Scientist: The target is a bacterial CopG family transcriptional regulator: MPEAEKITINMNVVDLGKVDLLVEEGFYSNRTDFIRTAIRNQLNRHDDEVRTSMSRRELAIGVISYDRAELEWHAEAGERLNIALTGLLSIASDVSPELARQTIQSIKIVGVFRASKAVKDALADRTH

The starting binder is a nanobody, numbered sequentially along its chain: EVQLVESGGGLVQAGGSLRLSCVASGITIENDWMAWYRQPPGNERDWVATIKDDRAYYADSVKGRFTVSRDNAKNTLYLQMNSLEPEDTATYYCWDDDYRIWGQGTLVTVSS

A model of the two together, with the target as the first chain:
Amino acid sequence: MPEAEKITINMNVVDLGKVDLLVEEGFYSNRTDFIRTAIRNQLNRHDDEVRTSMSRRELAIGVISYDRAELEWHAEAGERLNIALTGLLSIASDVSPELARQTIQSIKIVGVFRASKAVKDALADRTH
Amino acid sequence: EVQLVESGGGLVQAGGSLRLSCVASGITIENDWMAWYRQPPGNERDWVATIKDDRAYYADSVKGRFTVSRDNAKNTLYLQMNSLEPEDTATYYCWDDDYRIWGQGTLVTVSS
Repeated sequence: MPEAEKITINMNVVDLGKVDLLVEEGFYSNRTDFIRTAIRNQLNRHDDEVRTSMSRRELAIGVISYDRAELEWHAEAGERLNIALTGLLSIASDVSPELARQTIQSIKIVGVFRASKAVKDALADRTH
Repeated sequence: EVQLVESGGGLVQAGGSLRLSCVASGITIENDWMAWYRQPPGNERDWVATIKDDRAYYADSVKGRFTVSRDNAKNTLYLQMNSLEPEDTATYYCWDDDYRIWGQGTLVTVSS
């Protein structure tokens, strides 16, 4: 079973009254059913925004690795990466300096940056 | 019109040497990141070498055998290929990374 976390929120009593009417009339089995359904619906409305944010964000603590295939995928998609990381950034030896320049817009790293000398030199103007 | 034109390809026996030239017109390549790529028959285009200013970089498969250089007065990029192997058979392309343009390619065939 996935872990569930409990949240507590204050709600307007008129809104709660309306939720309770819907539960009483059988549209929802209880308040929790209504609330979970409402959250799911709102997340679905923002699905594109969430996916776009997740796919562009390389904001992490830990280890991130890129190889040629991954960077070529970003290049074909017209995407440029802004990498902010505490930890290890690794760019595989099969990545050319030109592919790195095409796909990586900025690097901000606290830790270790491992890449070929060619790639490090090619990204020097955008590594912080 | 901006273009890169490669020349110097041909048929050579294994162990031989060739020098490729890439003449640029319509742009000045002196300050650009310039590269050689190659596309073996039926395969993807692979990075070979890059030059920026006085710094040169090479794919592991060609280190010690190939030398990239530039003559700024002639606006020309070179690739000296020594100790050629059949695996070096490919169409070789010149790339200017700052202008994002390819040359037309020159075929190199290395026979065993």

How does it sit?

Colleague: It lies against a mostly helical patch. The binder's Ala35, Tyr37, Thr50, Trp95 and Asp97 surround the target's Glu98, while Trp33 and Tyr57 cover the area around the target's Asp121. Binder acids pair with the target's Arg68 and Arg101. All structures and outcomes here are computed predictions, untested by experiment. Each variant is compared with the reference, the best design so far.

Scientist: What's the verdict on Tyr57Ala, Asp97Ser and Asp98Tyr? In CDR2, Tyr57 rests against the target's Lys117 and Ala118 and hydrogen-bonds to Asp121. Both CDR3 aspartates form salt bridges with the target's Arg101.

Colleague: Unfavorable: much weaker predicted binding, with no reliable placement. Losing the ring and both charges probably strips two neighboring patches at once.

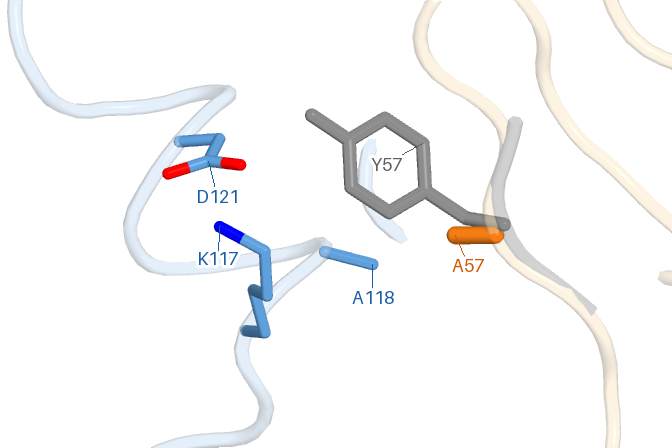
Tyr57Ala is overlaid on the reference pose near Lys117, Ala118 and Asp121, with the old side chain gray, the new orange and the target blue. Each close-up shows one of several predicted models, with close polar atoms joined by dashes; the text counts only contacts that most of the models share.

Scientist: Is binding better or worse with Ala56Thr, Tyr57Gly and Asp97Ser? Ala56 has no lasting target contact.

Colleague: Far worse, as modelled, and the pose is uncertain. Glycine cannot replace the ring, nor serine the charge, though their effects can't be separated.

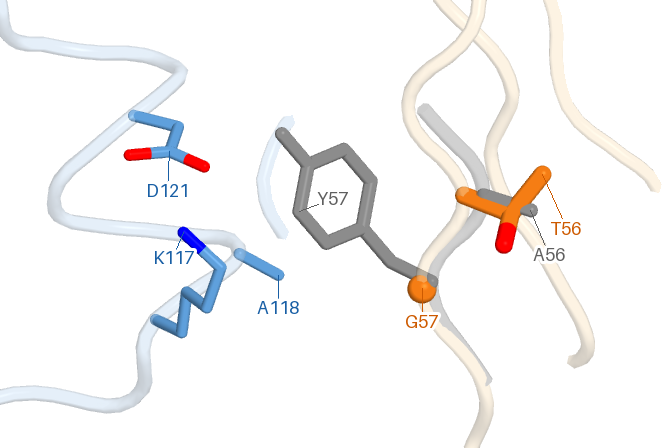
Tyr57Gly and Ala56Thr are overlaid near the target's Lys117, Ala118 and Asp121.

Scientist: Will the target be held less tightly after Ala35Ser? This CDR1 alanine touches the target's Glu98.

Colleague: Yes, much less tightly in the prediction, with no dependable pose. Perhaps a hydroxyl suits this enclosed spot poorly, but the contacts don't explain so large a loss.

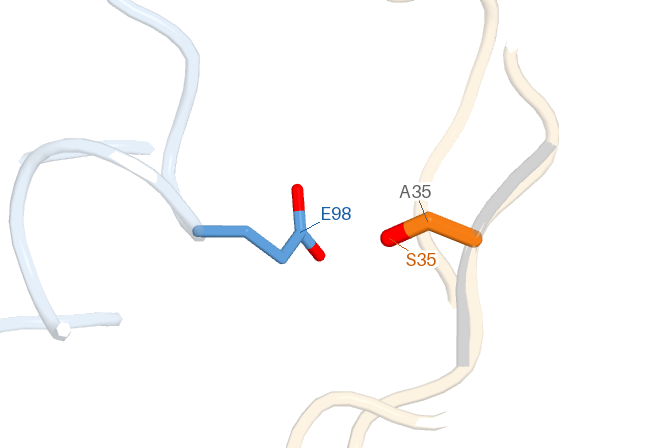
Ala35Ser is overlaid beside the target's Glu98.

Scientist: True or false: Thr50Asn, Arg55His and Asp97Glu would cost binding. In CDR2, Thr50 touches the target's Pro97 and hydrogen-bonds to Glu98, and Arg55 pairs with Asp121.

Colleague: True, predicted binding falls sharply and no clear pose emerges. Glutamate keeps the charge but reaches farther, and asparagine changes the hydrogen-bond geometry, so fit may be the problem.

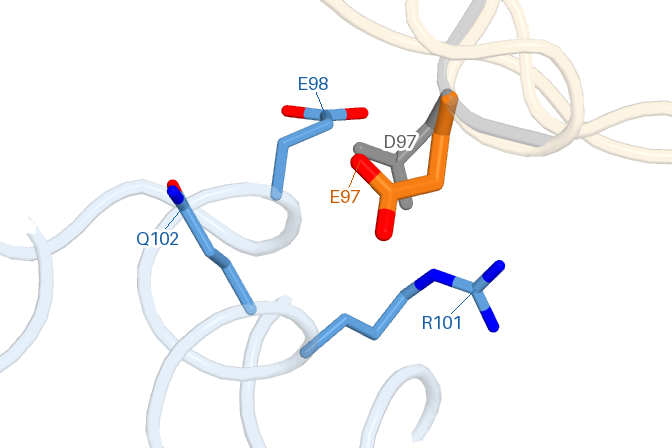
Asp97Glu is overlaid near the target's Glu98, Arg101 and Gln102.

Scientist: What happens with Thr50Asn, Tyr57Lys and Asp97Tyr, at positions facing the target's Glu98, Asp121 and Arg101?

Colleague: Binding likely goes far down, and the binder has no settled position. Lysine could in principle pair with Asp121, but it lacks a flat ring, and tyrosine cannot form a salt bridge with Arg101.

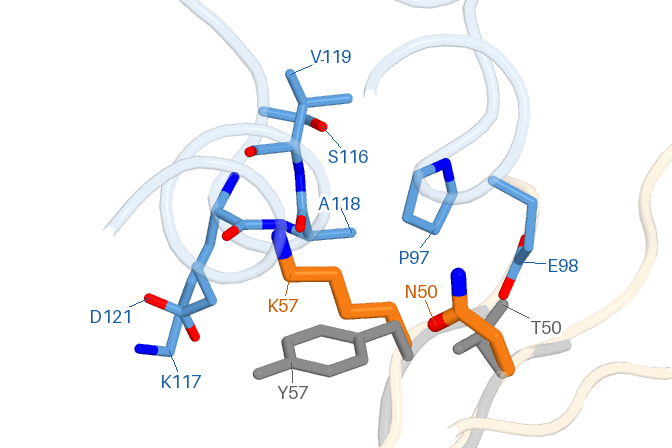
Tyr57Lys and Thr50Asn are overlaid near the target's Pro97, Glu98, Lys117 and Asp121.

Scientist: Would Arg100Phe help or hurt? This CDR3 arginine only grazes the target's Gln102.

Colleague: It is predicted to hurt badly, leaving the pose unresolved. That faint contact doesn't explain it. Removing a positive charge near the target's acidic Glu98 might matter.

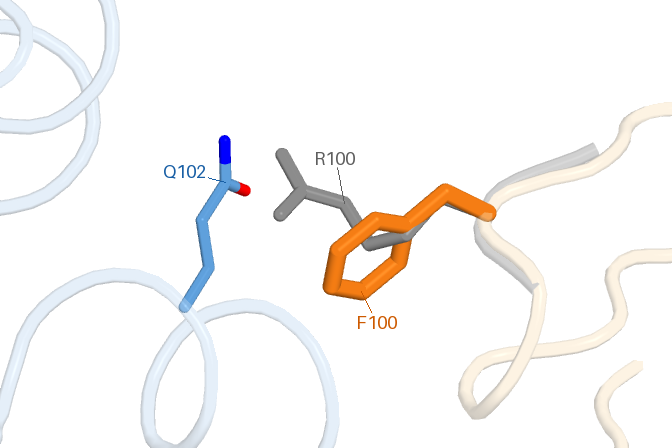
Arg100Phe is overlaid beside the target's Gln102.

Scientist: How do Thr50His, Tyr57Leu and Asp97Arg fare? The originals hydrogen-bond to the target's Glu98 and Asp121 and pair with its Arg101, respectively.

Colleague: Very unfavorably for predicted binding, with no trustworthy placement. Histidine may crowd Glu98, and the new arginine would face a like charge.

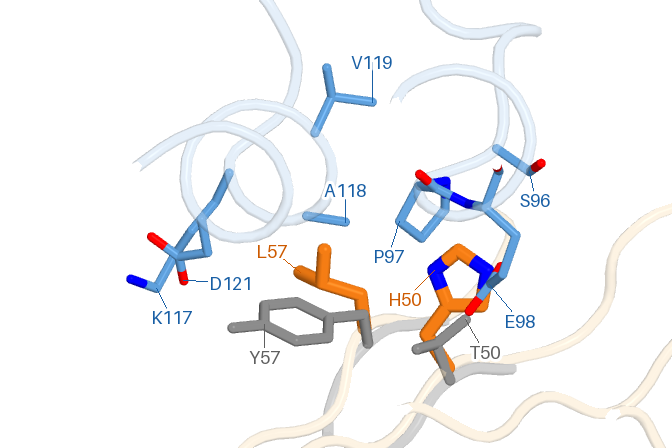
Thr50His and Tyr57Leu are overlaid near the target's Pro97, Glu98, Lys117 and Asp121.

Scientist: Better or worse with Thr50Asp, Tyr57Phe and Arg100Leu? The first two lose hydroxyls that bond to the target's Glu98 and Asp121, and the third sits by Gln102.

Colleague: Much worse by prediction, without a clear pose. Aspartate may repel Glu98, and phenylalanine cannot make tyrosine's hydrogen bond, but no single substitution can be blamed.

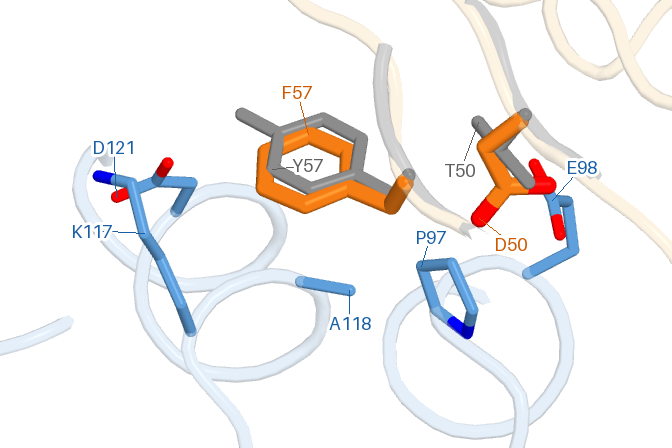
Tyr57Phe and Thr50Asp are overlaid near the target's Pro97, Glu98 and Asp121.

Scientist: Is the grip looser after Trp33Leu, Arg55His and Tyr57Val? All three originals meet the target's Asp121, and Trp33, in CDR1, also lies against Arg101 and Ala122.

Colleague: Yes, the predicted grip is looser, and the binder shifts. Leu33 now meets the target's Glu70 and Trp73, Val57 meets Glu76, and His55 brushes Trp73 and Glu76. The two aromatic rings probably help hold the original site.

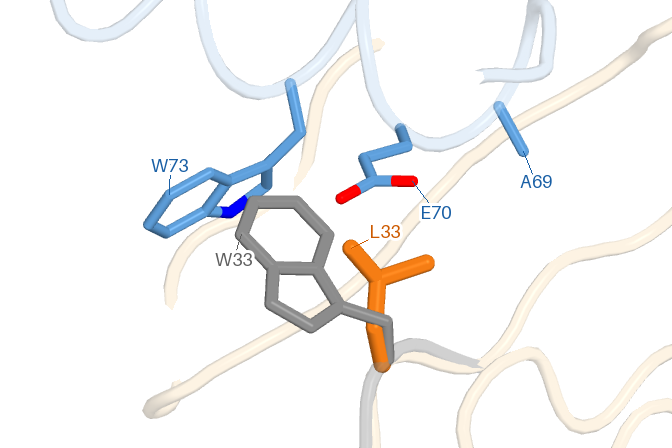
Trp33Leu appears by the target's Ala69, Glu70 and Trp73, with the old binder laid onto the new pose.

Scientist: True or false: Ala35Lys, Tyr57Arg and Arg100His would cost binding. The old residues contact the target's Glu98, Asp121 and, faintly, Gln102.

Colleague: True, the modelled loss is large and the placement unreliable. Positive charges look complementary to those acids, but lysine probably needs more room than alanine leaves.

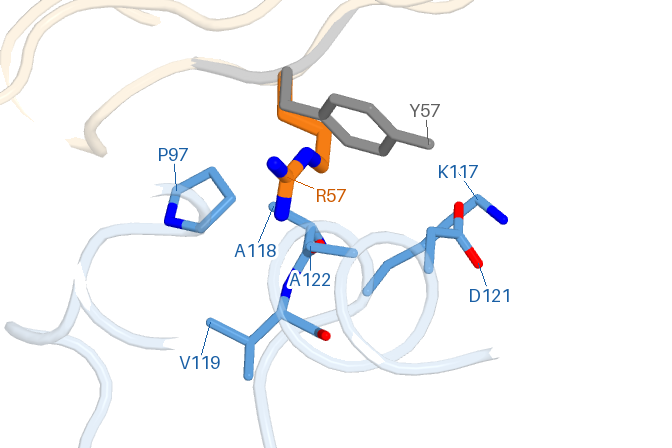
Tyr57Arg is overlaid near the target's Pro97, Lys117, Ala118 and Asp121.

Scientist: Where does binding go with Arg55Lys, Tyr57Leu and Arg100Ile? That alters two partners of the target's Asp121 and the light touch on Gln102.

Colleague: It likely drops a long way, with no convincing pose. Lysine preserves the charge, so I suspect the other two substitutions more.

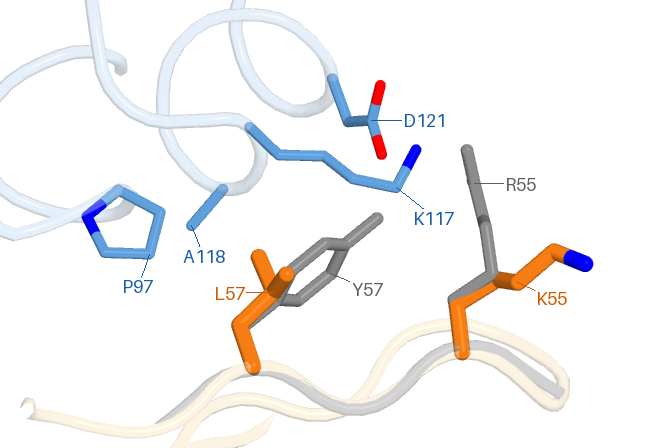
Tyr57Leu and Arg55Lys are overlaid near the target's Pro97, Lys117, Ala118 and Asp121.

Scientist: Would Met34Ile, Arg55Thr and Trp95Phe help or hurt? Met34 in CDR1 skims the target's Glu98, Trp95 in CDR3 presses against it, and Arg55 bridges to Asp121.

Colleague: They help predicted binding, and this becomes the reference. Phe95 still contacts Glu98, while Ile34 and Thr55 make no lasting target contact. That salt bridge appears dispensable here. The smaller ring may fit better, though credit belongs to the set.

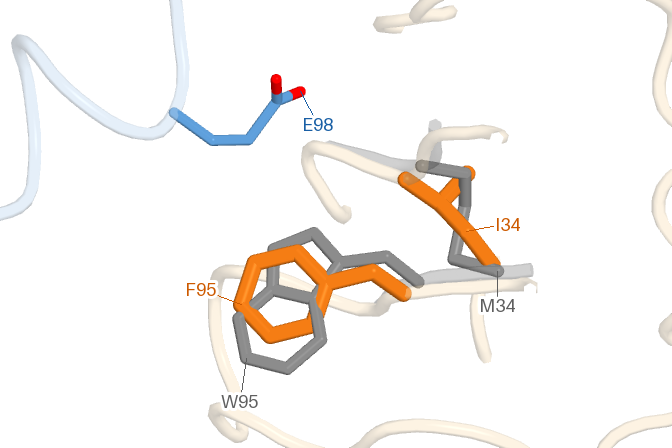
Trp95Phe and Met34Ile are shown with the target's Glu98.

Scientist: What's the verdict on Tyr57Leu, Asp97Glu and Asp98Gly? Tyr57 still bonds to the target's Asp121, and both aspartates to Arg101.

Colleague: Strongly unfavorable, with much weaker computed binding and no firm placement. Besides the lost ring, one acid is lengthened and the other removed, probably disturbing the pairing with Arg101.

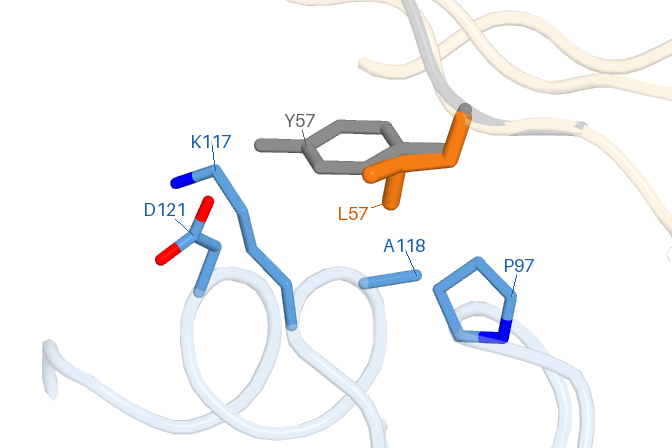
Tyr57Leu is overlaid near the target's Pro97, Lys117, Ala118 and Asp121.

Scientist: Better or worse with Tyr57Ala, Phe95Leu and Asp97Asn? These replace the ring by the target's Asp121, the ring against Glu98 and an acid facing Arg101.

Colleague: Far worse in the prediction, and the pose is doubtful. Asparagine keeps aspartate's shape without its charge, but losing either ring could also be responsible.

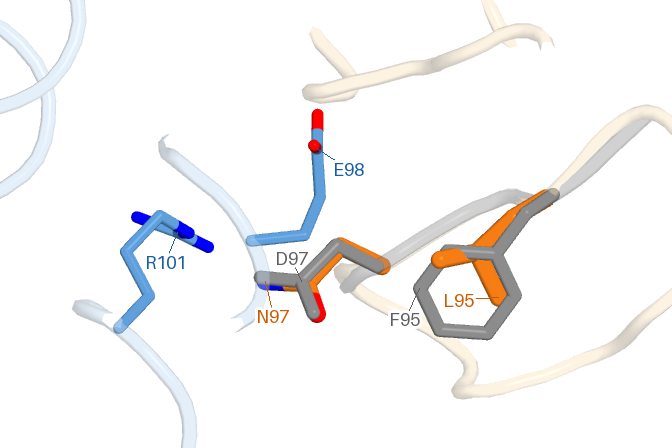
Asp97Asn and Phe95Leu are overlaid near the target's Glu98 and Arg101.

Scientist: Will the target be bound less tightly after Asp32Asn? This CDR1 residue makes no consistent contact with it.

Colleague: No, more tightly, as modelled, so this is the new reference. Asn32 makes none either, leaving the gain unexplained by contacts. Less negative charge may ease the approach to the target's acids.

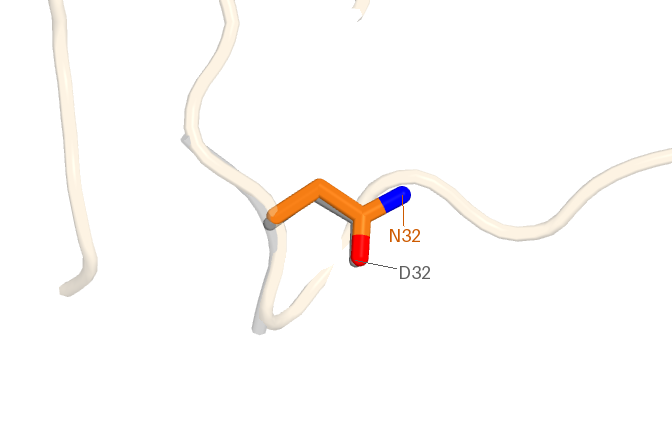
Asp32Asn is shown, with no target residue close enough to draw.

Scientist: True or false: Glu30Ser, Tyr99Asn and Arg100Lys would cost binding. Glu30 in CDR1 and Tyr99 in CDR3 have no regular target contact, while Arg100 now hydrogen-bonds to the target's Gln102.

Colleague: False, predicted binding improves, and all three join the reference. None of the new residues holds a target contact, so the cause is unclear. Another acid is gone, and lysine keeps the positive charge that the other replacements at position 100 lack.

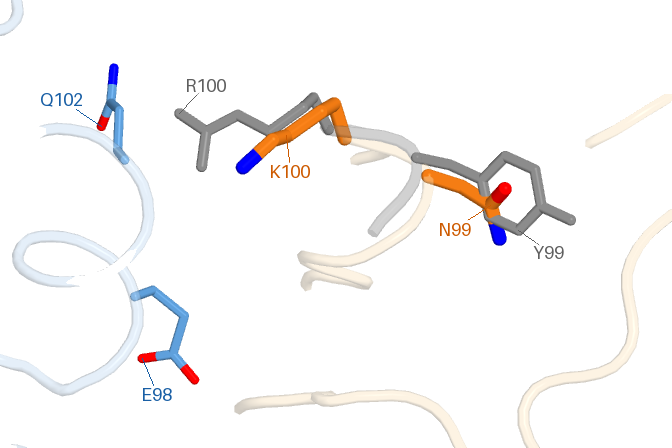
Arg100Lys and Tyr99Asn are shown with the target's Glu98 and Gln102.

Scientist: What happens with Thr50Gly alone? The threonine still touches the target's Pro97 and bonds to Glu98.

Colleague: Binding likely plunges, and the pose becomes uncertain. Given the larger replacements tried earlier, this spot seems to need both threonine's compact shape and its hydroxyl.

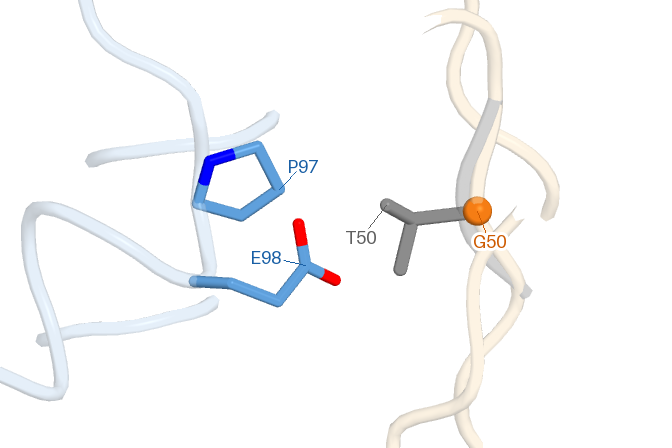
Thr50Gly is overlaid beside the target's Pro97 and Glu98.

Scientist: Would Tyr57Leu by itself help or hurt? The tyrosine still spans the target's Lys117, Ala118 and Asp121.

Colleague: It hurts greatly in the model, with no reliable pose. Hydrophobic bulk alone seems insufficient, and this substitution could account for the earlier losses that include it.

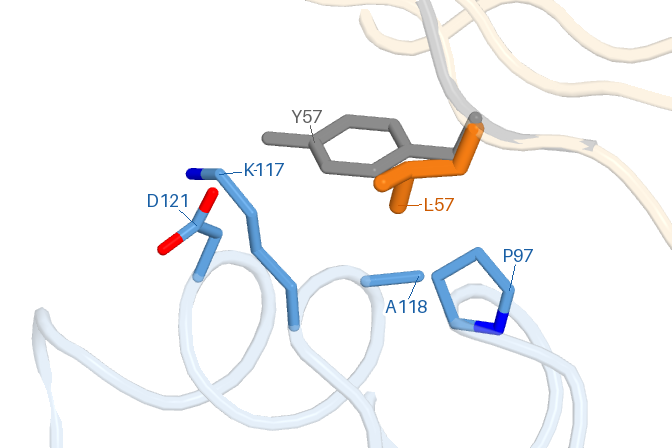
Tyr57Leu is overlaid near the target's Pro97, Lys117, Ala118 and Asp121.

Scientist: And the verdict on Tyr57Asn, against those same three target residues?

Colleague: Unfavorable: far weaker predicted binding and no settled placement. Asparagine can donate a hydrogen bond, but is probably too short to reach Asp121 and cover Lys117 and Ala118.

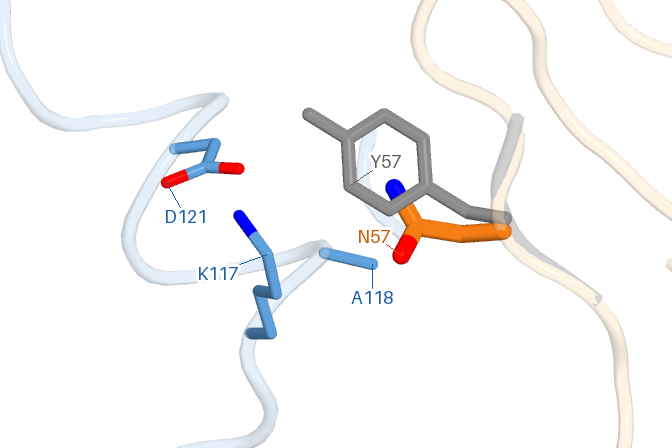
Tyr57Asn is overlaid near the target's Lys117, Ala118 and Asp121.

Scientist: Which design is best overall?

Colleague: The one carrying Glu30Ser, Asp32Asn, Met34Ile, Arg55Thr, Trp95Phe, Tyr99Asn and Arg100Lys: EVQLVESGGGLVQAGGSLRLSCVASGITISNNWIAWYRQPPGNERDWVATIKDDTAYYADSVKGRFTVSRDNAKNTLYLQMNSLEPEDTATYYCFDDDNKIWGQGTLVTVSS

It is predicted to bind far better than the start, with moderate confidence in its interface.

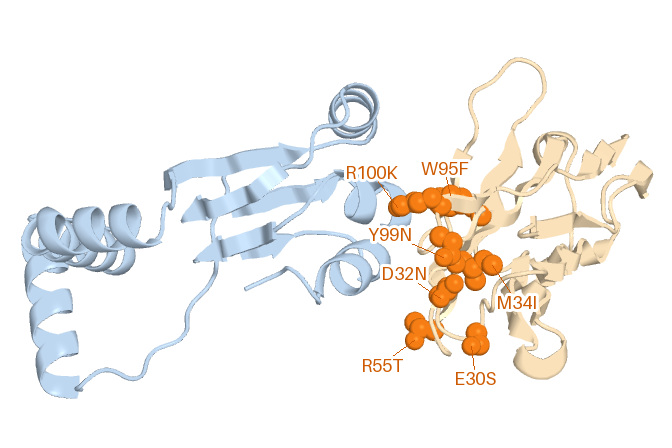
The final complex shows the target in pale blue, the binder in pale orange and the changed side chains as orange spheres.

Scientist: So what does this target want from a binder?

Colleague: The predictions favor Tyr57, with ring and hydroxyl against the target's Lys117, Ala118 and Asp121, and Thr50 bonding to the target's Glu98. Single substitutions support both, along with alanine at binder position 35. Combined substitutions suggest keeping Trp33, a ring at 95, and the short acids Asp97 and Asp98 facing the target's Arg101.

The framework contributes too, though it is never varied. Tyr37 and Trp47 meet the target's Ser96 to Glu98, while Glu44, Asp46 and the Arg45 backbone engage its Arg68.

The predicted gains come mostly with changes at the margins, including fewer acids in CDR1. The predictions argue against replacing Tyr57, crowding or emptying the space around the target's Glu98, and putting a hydrophobic residue in place of the positive charge at binder position 100.